Reading the interface of a minibinder for a sea star lectin-domain protein

The target is a C-type lectin domain-containing protein from Asteroidea: MLVYYILTLIISYVWADGVSFQREQPVCPPGWLAWQDACYILLPDKMNWWQAKTVCDRPGSSLVVPDSQEEQDFIWREMRSRMEKIVGNSTTKLQLWIGCTDFDNTGLLTCIGVQGRPGFTKWSKGNPHTDEGQDCIRMDQKYEGRWGDSGCNAKHFGACEMRVSRRLYCLQADADGRFTPQCLLNHEIKNLTAAGVIGCGQACWAEPRCHSFNLWQKGDDKKVCQLNNASSIEADPAFLKKVESCNFFDL

The starting design is a 65-residue minibinder: MSELDIRFMVYFDGKSDEVALRFLEESRKRLKEFGIDISEEPSHLTKEEADKLLDSIIEIAQELS

Co-folded model of the target and the binder:
């Protein structure tokens, strides 16, 4: 499995009382669109609702569910444009499945990844219908992207959404505000060999008890990765010690 | 998911604005030498490339502090 690492350097300093961190767009897999903290893709073929759900279902991914007006507008604009390219200059009206259903015909939706009822809906006037067999929800071009219900066996385009996992590693200054080589002592879970910060940080993320790590340069060709069970905030500051060729990182 | 968005923060608690600005400038120069511009679009790196760049950034922080 190829894993790509995206490095974003964040510099924070005490200006008055803290640091303001601006949200950045995620980096998405090839062919996916980035928006806020998620990635989106149009499925190239029309299919029924269950097929669209199944194709989108994988870890972190599912059939799109708009949860705000801004997300609704983004999904409809971008997916409509892509659907138009697939169908060409046809007069065909375009529809897009979303991850919501009304199988009990109450007009009360169940949406993928939402506990209880969704807080956002965008029904077209006169929708949803109360007719049996109209249990699946779509965005429809005839409603300018607003929602209508449909038979779940109808074939429409679908779109998937995925959240991108973000991982932050913080190089900590010592008590004097210097980036002196240091370790957090007396909090170790285990030691392992790592090539650098990325490998050690990933090992810390894989260990549920890990809150920070030390990375020691031992000779020219390898580093000792020491996982800690406390962050700098949780630990006694007296255990942050000057250690030659050691660097301490909070998660 | 095979894609990770990794963010690396250097915290200049108690440092002057001058030290932080010098660190930012030196880091931008060093990253541009690897073909990375942190003021523009993100670049995809291998694990080895990312580790090498982070080592350089840590060295700059230690030299300027």
């Amino acid at each position: 499995m190829l894993v790509y690492y995206i490095l974003t350097l964040i510099i924070s300093y005490v200006w008055a009382d803290g640091v303001s961190f601006q949200r950045e767009q995620p980096v998405c897999p090839p062919g996916w669109l980035a928006w806020q903290d998620a990635c989106y893709i149009l499925l190239p073929d029309k299919m029924n609702w269950w097929q669209a759900k199944t194709v989108c279902d994988r870890p972190g991914s599912s059939l799109v569910v708009p949860d705000s007006q801004e997300e609704q507008d983004f999904i409809w604009r971008e997916m409509r444009s892509r659907m138009e390219k697939i169908v060409g200059n046809s007069t065909t009206k375009l529809q897009l499945w979303i991850g919501c259903t009304d199988f009990d015909n109450t007009g009360l939706l169940t949406c993928i990844g939402v506990q209880g009822r969704p807080g956002f809906t965008k029904w077209s006037k006169g929708n949803p219908h109360t007719d049996e067999g109209q249990d699946c929800i779509r965005m429809d071009q005839k409603y300018e992207g607003r929602w209508g219900d449909s038979g779940c066996n109808a074939k429409h385009f679908g779109a998937c959404e995925m959240r991108v996992s973000r991982r932050l590693y913080c190089l900590q200054a010592d008590a004097d505000g210097r980036f002196t080589p240091q370790c957090l002592l007396n909090h170790e879970i285990k030691n392992l060999t790592a090539a650098g910060v990325i490998g050690c940080g990933q090992a810390c993320w894989a260990e549920p008890r890990c809150h920070s790590f030390n990375l020691w340069q031992k000779g020219d060709d390898k580093k000792v990765c020491q996982l800690n069970n406390a962050s700098s905030i949780e630990a006694d500051p007296a255990f942050l010690k000057k250690v030659e060729s050691c660097n301490f990182f909070d998660l | 998911m095979s894609e990770l968005d990794i963010r690396f923060m250097v915290y200049f608690d108690g440092k002057s604005d001058e030290v932080a600005l010098r660190f930012l400038e030196e880091s931008r120069k060093r990253l541009k030498e690897f073909g990375i511009d942190i003021s523009e679009e993100p670049s995809h790196l291998t694990k080895e490339e990312a580790d090498k760049l982070l080592d350089s950034i840590i060295e700059i922080a230690q030299e300027l502090s």

At the site, the binder's strand pairs between two target strands, around Ile6 to Ser12 and Arg167 to Leu171. Its second helix covers target Phe179, Ile198 and Phe249. All structures and binding changes here are computed, not measured in a laboratory. Mutations always refer to the binder, and each variant is made from and compared with the working design, the best so far.

Q: Gain, loss or no change from A61Q?

A: A predicted loss. Binder Ala61, in the second helix, rests against target Phe179. The variant has no reliable pose, but a larger, polar glutamine plausibly fits poorly against that ring.

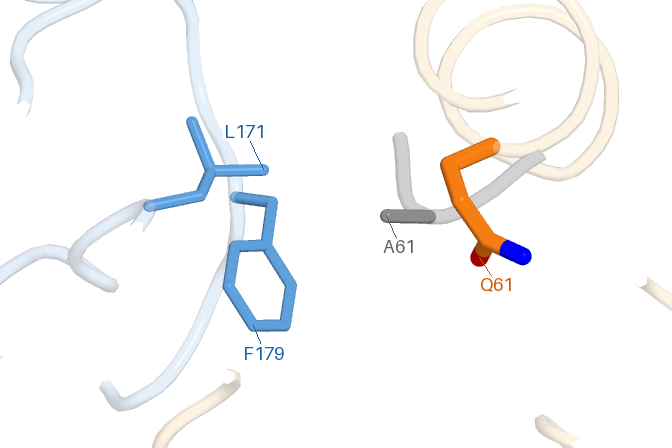
A61Q laid onto the earlier pose near target Leu171 and Phe179, with the old side chain gray, the new orange and target residues blue. These views use one predicted model apiece and draw its polar contacts as dashes; the discussion ignores those that don't recur across predictions.

Q: What do D5G and S65N mean for binding?

A: Essentially unaltered predicted binding. Binder Asp5 pairs with target Ser165 and Arg167 through its backbone, which glycine could also do. The binder's terminal Ser65 touches target Arg178 and Phe179. The new contacts are uncertain.

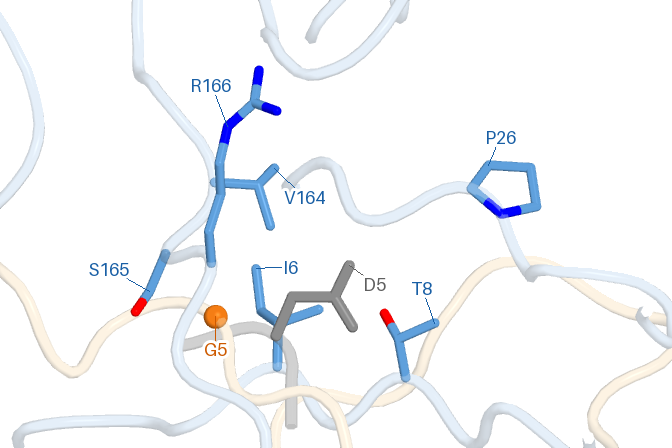
D5G near target Val164, Ser165 and Arg166.

Q: Do F8K, Y11L and F12L improve on the working design?

A: No, they are a predicted step backward. Binder Phe8 lies against target Tyr169, Leu171 and Phe249, binder Tyr11 against target Ser12 and Val14, and binder Phe12 against target Ile11, Tyr13 and Phe179. Burying lysine may be costly, but with combined mutations and no dependable pose, the cause stays open.

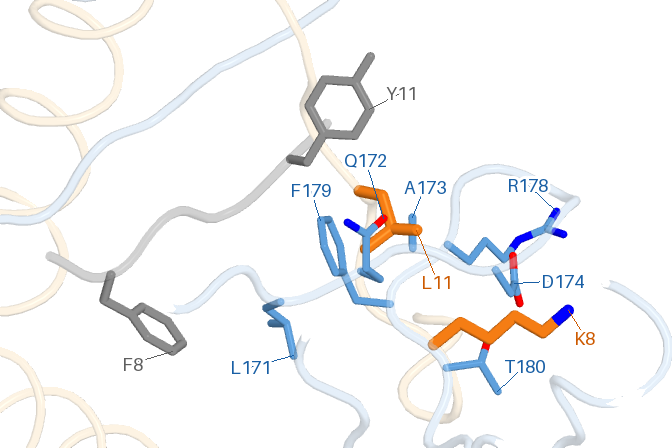
F8K and Y11L laid onto the earlier pose near target Leu171, Gln172 and Phe179.

Q: Does E3K bring a gain, a loss or no change?

A: No appreciable predicted change. Binder Glu3, early in the strand, touches target Ile6. Lysine cannot be placed reliably, but the outcome suggests that charge matters little here.

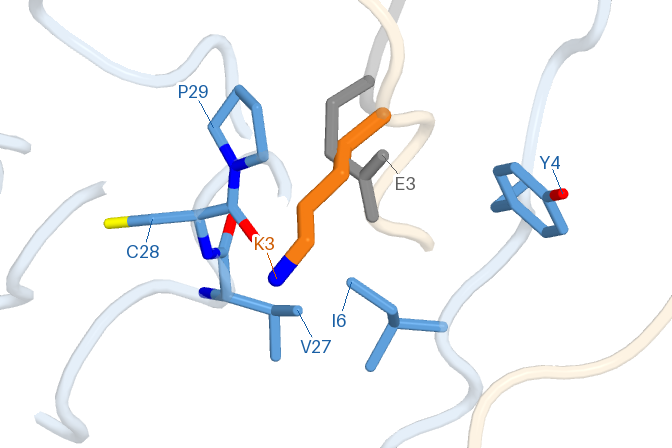
E3K laid onto the earlier pose near target Tyr4, Ile6 and Val27.

Q: How does binding respond to S2E, K15R and S43D?

A: It is modelled as about the same. Binder Glu2 gains backbone pairing with target Tyr4, and the binder's loop residue Arg15 reaches target Phe179 and bonds to the backbone of target Gly177. Binder position 43 still only grazes the target, while binder Glu3 loses its packing. New contacts need not add up to a gain.

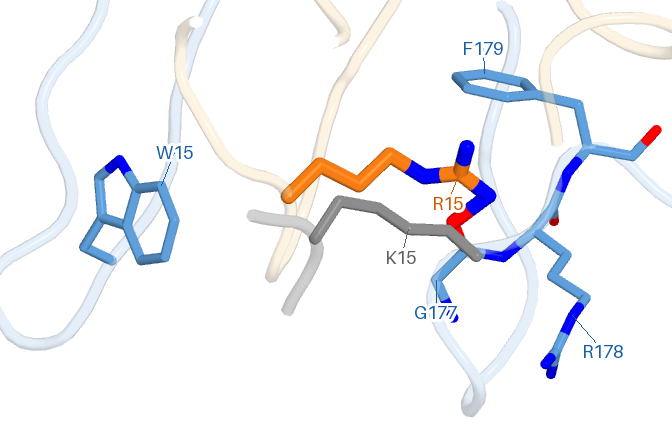
K15R near target Gly177, Arg178 and Phe179.

Q: Is the F8A, M9F and S27R variant an improvement?

A: No, it is predicted to be worse, and its pose is unresolved. Alanine removes the ring that meets target Tyr169, Leu171 and Phe249. Phenylalanine replaces a flexible methionine beside target Ile10, Leu168 and Cys170, and binder Ser27 has no steady contact to lose. Both variants lacking binder Phe8 fare worse, which implicates that ring without isolating it.

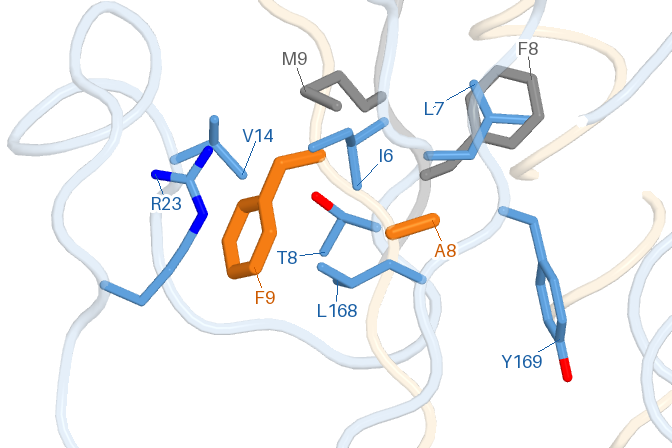
M9F and F8A near target Thr8, Leu168 and Tyr169.

Q: Gain, loss or no change from E3D with K15E?

A: No real predicted change. The first shortens a side chain touching target Ile6, and the second reverses a positive charge near target Arg178. Easing that repulsion might seem helpful, but no benefit appears, and the pose is too uncertain to say why.

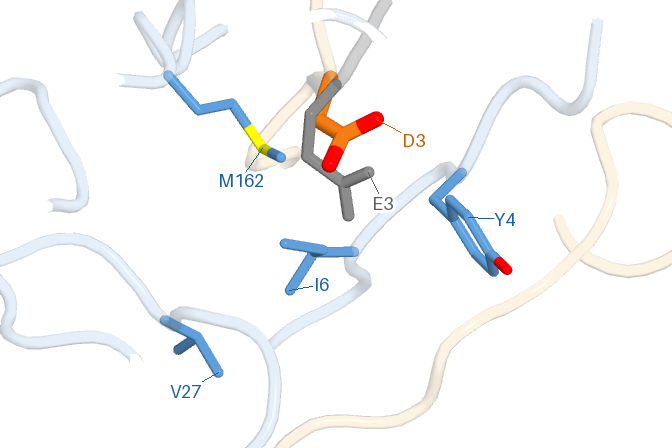
E3D near target Tyr4, Ile6 and Val27.

Q: What is the binding consequence of L4E with D5Q?

A: Greatly enhanced predicted binding, and this becomes the working design. Binder Leu4 simply leans on target Tyr5. Glutamate keeps that contact and adds backbone pairing with target Tyr4 and Ile6, a salt bridge to target Arg167 and a hydrogen bond to target Gln202. Binder Gln5 keeps aspartate's strand pairing, and its longer side chain bonds to the backbone of target Val27. Together they appear to fasten the start of the strand, though neither is tested alone.

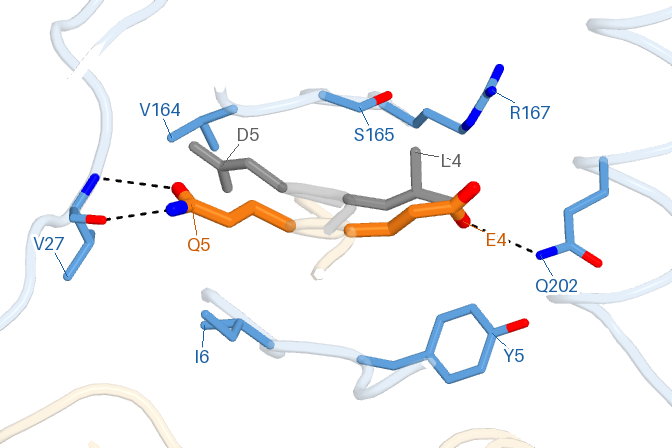
D5Q and L4E near target Tyr5, Val27, Arg167 and Gln202.

Q: Is A20K an improvement over the working design?

A: No, it is predicted to be on par. In the binder's first helix, lysine touches target Tyr13 as alanine does. Backbone bonds to target Ser12 disappear, with no evident cost.

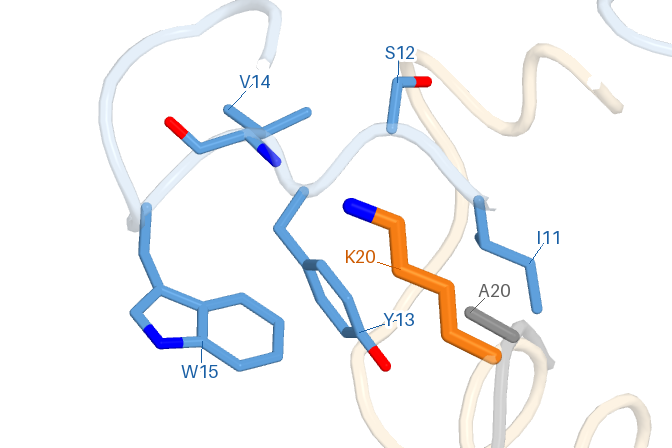
A20K near target Ile11, Tyr13 and Trp15.

Q: Do V10L, K15E and S65K give a gain, a loss or no change?

A: A predicted loss. Binder Leu10 keeps its strand pairing and adds contact with target Leu171. However, binder position 15 lets go of target Trp15 and Gly177, and binder position 65 trades a hydrogen bond to target Phe179 for one to Arg178. Since K15E also appears in a neutral variant, it cannot simply take the blame.

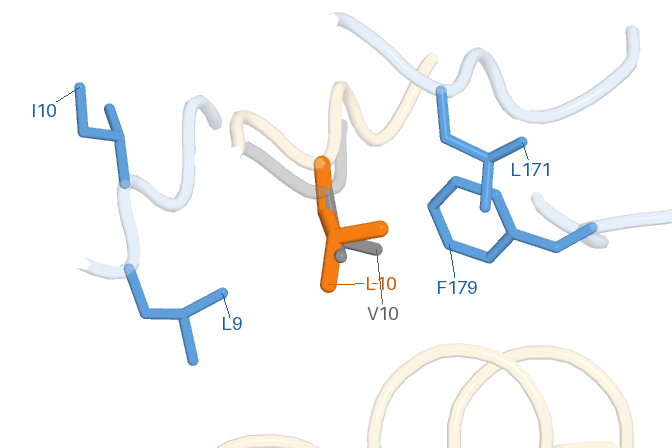
V10L near target Ile10, Leu171 and Phe179.

Q: What happens to binding with I6R and K47R?

A: Predicted binding falls sharply, leaving no trustworthy pose. Binder Ile6 nestles among target Tyr5, Arg167, Tyr169 and Ile198, where arginine would probably crowd the pocket and meet a like charge. Binder Lys47, which hydrogen-bonds to target Gln202, changes too, so the effects are entangled.

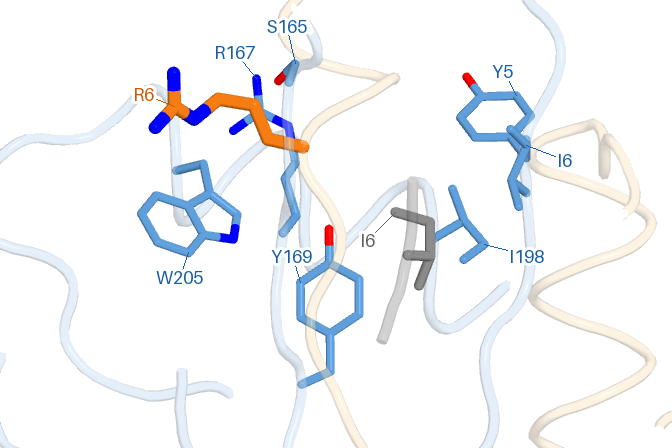
I6R laid onto the earlier pose near target Tyr5, Arg167, Tyr169 and Ile198.

Q: Does D51E improve on the working design?

A: No, it is computed to be level. Binder Asp51 bonds to the backbone of target Val197 and Ile198 at the start of a helix, a natural site for a carboxylate. Glutamate extends the bonding to target Gly196 and Gly199, while binder Ala50 loses contact with target Ile198. Either acid seems to serve.

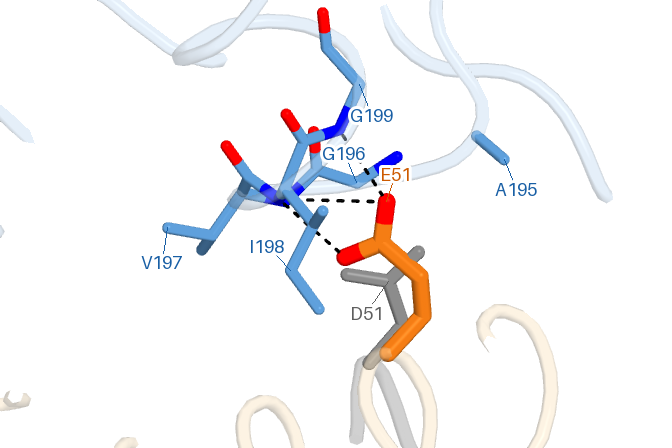
D51E near target Gly196, Val197, Ile198 and Gly199.

Q: Gain, loss or no change from I6M?

A: A large predicted loss, with no reliable pose. Methionine is hydrophobic too, so the pocket by target Tyr5 and Tyr169 seems to need more than that. Isoleucine's branched shape and preference for strands may be what matters.

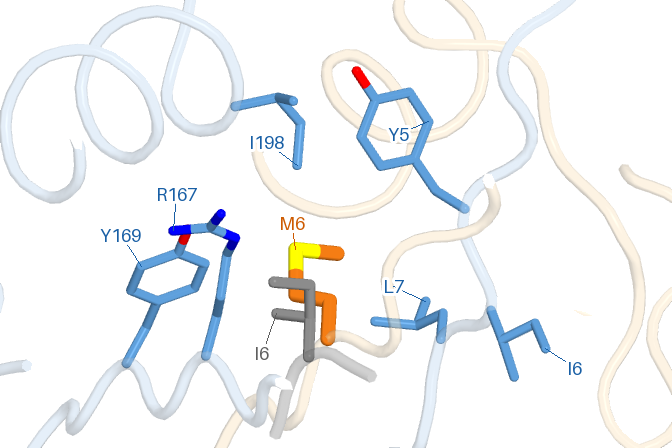
I6M near target Tyr5, Arg167 and Tyr169.

Q: How do I6F, F23M and Q62L affect binding?

A: Predicted binding is greatly reduced, and the new contacts are unknown. Binder Phe23 touches target Ile11, and binder Gln62 makes a hydrogen bond to target Asn247 that leucine's side chain cannot. Either may contribute, but every variant replacing binder Ile6 suffers heavily, making I6F the likeliest cause.

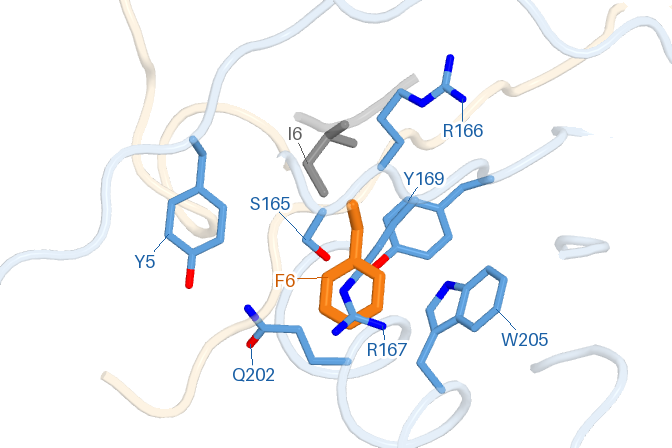
I6F laid onto the earlier pose near target Tyr5, Arg167 and Tyr169.

Q: Is Y11N an improvement over the working design?

A: Yes, a predicted improvement, and it is carried forward. At the strand's end, binder Tyr11 rests on target Ser12 and Cys170. Asparagine instead hydrogen-bonds to target Gln172 and pairs through its backbone with target Leu171. The smaller polar residue probably lets the strands close together.

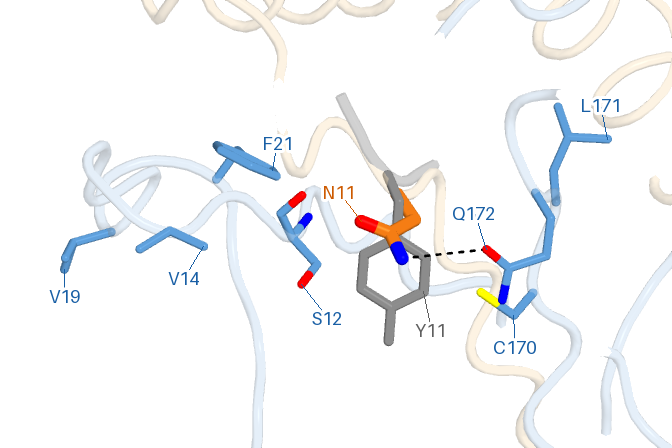
Y11N near target Cys170, Leu171 and Gln172.

Q: Gain, loss or no change from F12M, K47E and I58V?

A: A predicted gain, and all three join the working design. Binder Met12 keeps phenylalanine's contacts with target Ile11 and Phe179 and adds target Tyr13, perhaps through its flexibility. Binder Glu47 stays against target Tyr5 and Ile198 but lacks lysine's bond to target Gln202. Binder Val58, like isoleucine, meets target Leu171 and Phe249. The contacts do not single out a cause.

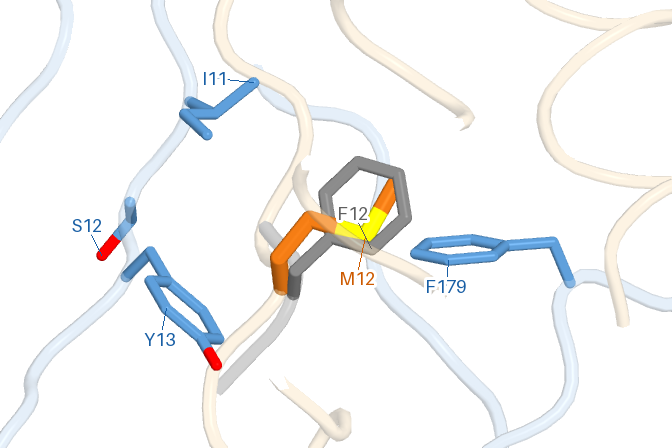
F12M near target Ile11, Tyr13 and Phe179.

Q: What do R7I, M9V and S43K do to binding?

A: They leave predicted binding about the same and are not kept. Binder Ile7 removes a positive charge near target Arg166, and binder Val9 exchanges target Ile10 and Ser12 for Phe21 and Leu168. Binder position 43 remains peripheral. Backbone pairing survives at both strand positions, which may explain the tolerance.

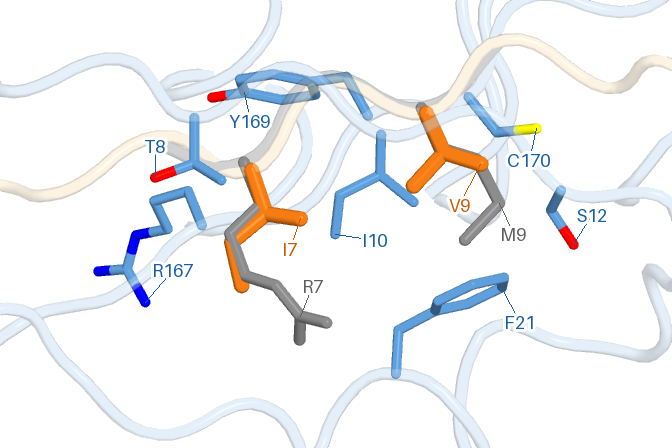
R7I and M9V near target Ile10, Phe21, Tyr169 and Cys170.

The best design overall carries L4E, D5Q, Y11N, F12M, K47E and I58V. Its interface is confidently modelled, and it is predicted to bind far better than the starting design.

Final sequence: MSEEQIRFMVNMDGKSDEVALRFLEESRKRLKEFGIDISEEPSHLTEEEADKLLDSIVEIAQELS

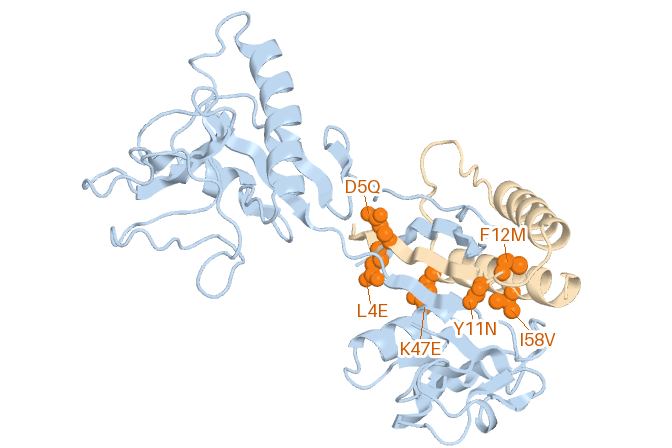
The final complex, with the target pale blue, the binder pale orange and side chains that differ from the start as orange spheres.

For this target, the predictions favor a binder strand paired along both edges, with polar side chains securing its ends. Binder Glu4 and Gln5, as a pair, reach target Arg167 and Val27, and binder Asn11 reaches target Gln172. Between them, the binder is best served by isoleucine at position 6 and probably phenylalanine at position 8, both against target Tyr169.

Beyond the strand, the predictions favor binder Met12, Glu47 and Val58 as a set, keep a small Ala61 against target Phe179, and accept either acid at binder position 51. Binder positions 3, 7, 20 and 43 tolerate the replacements tried. The predictions argue against replacing binder Ile6, even with methionine, against glutamine at position 61 and, less certainly, against removing the ring at position 8.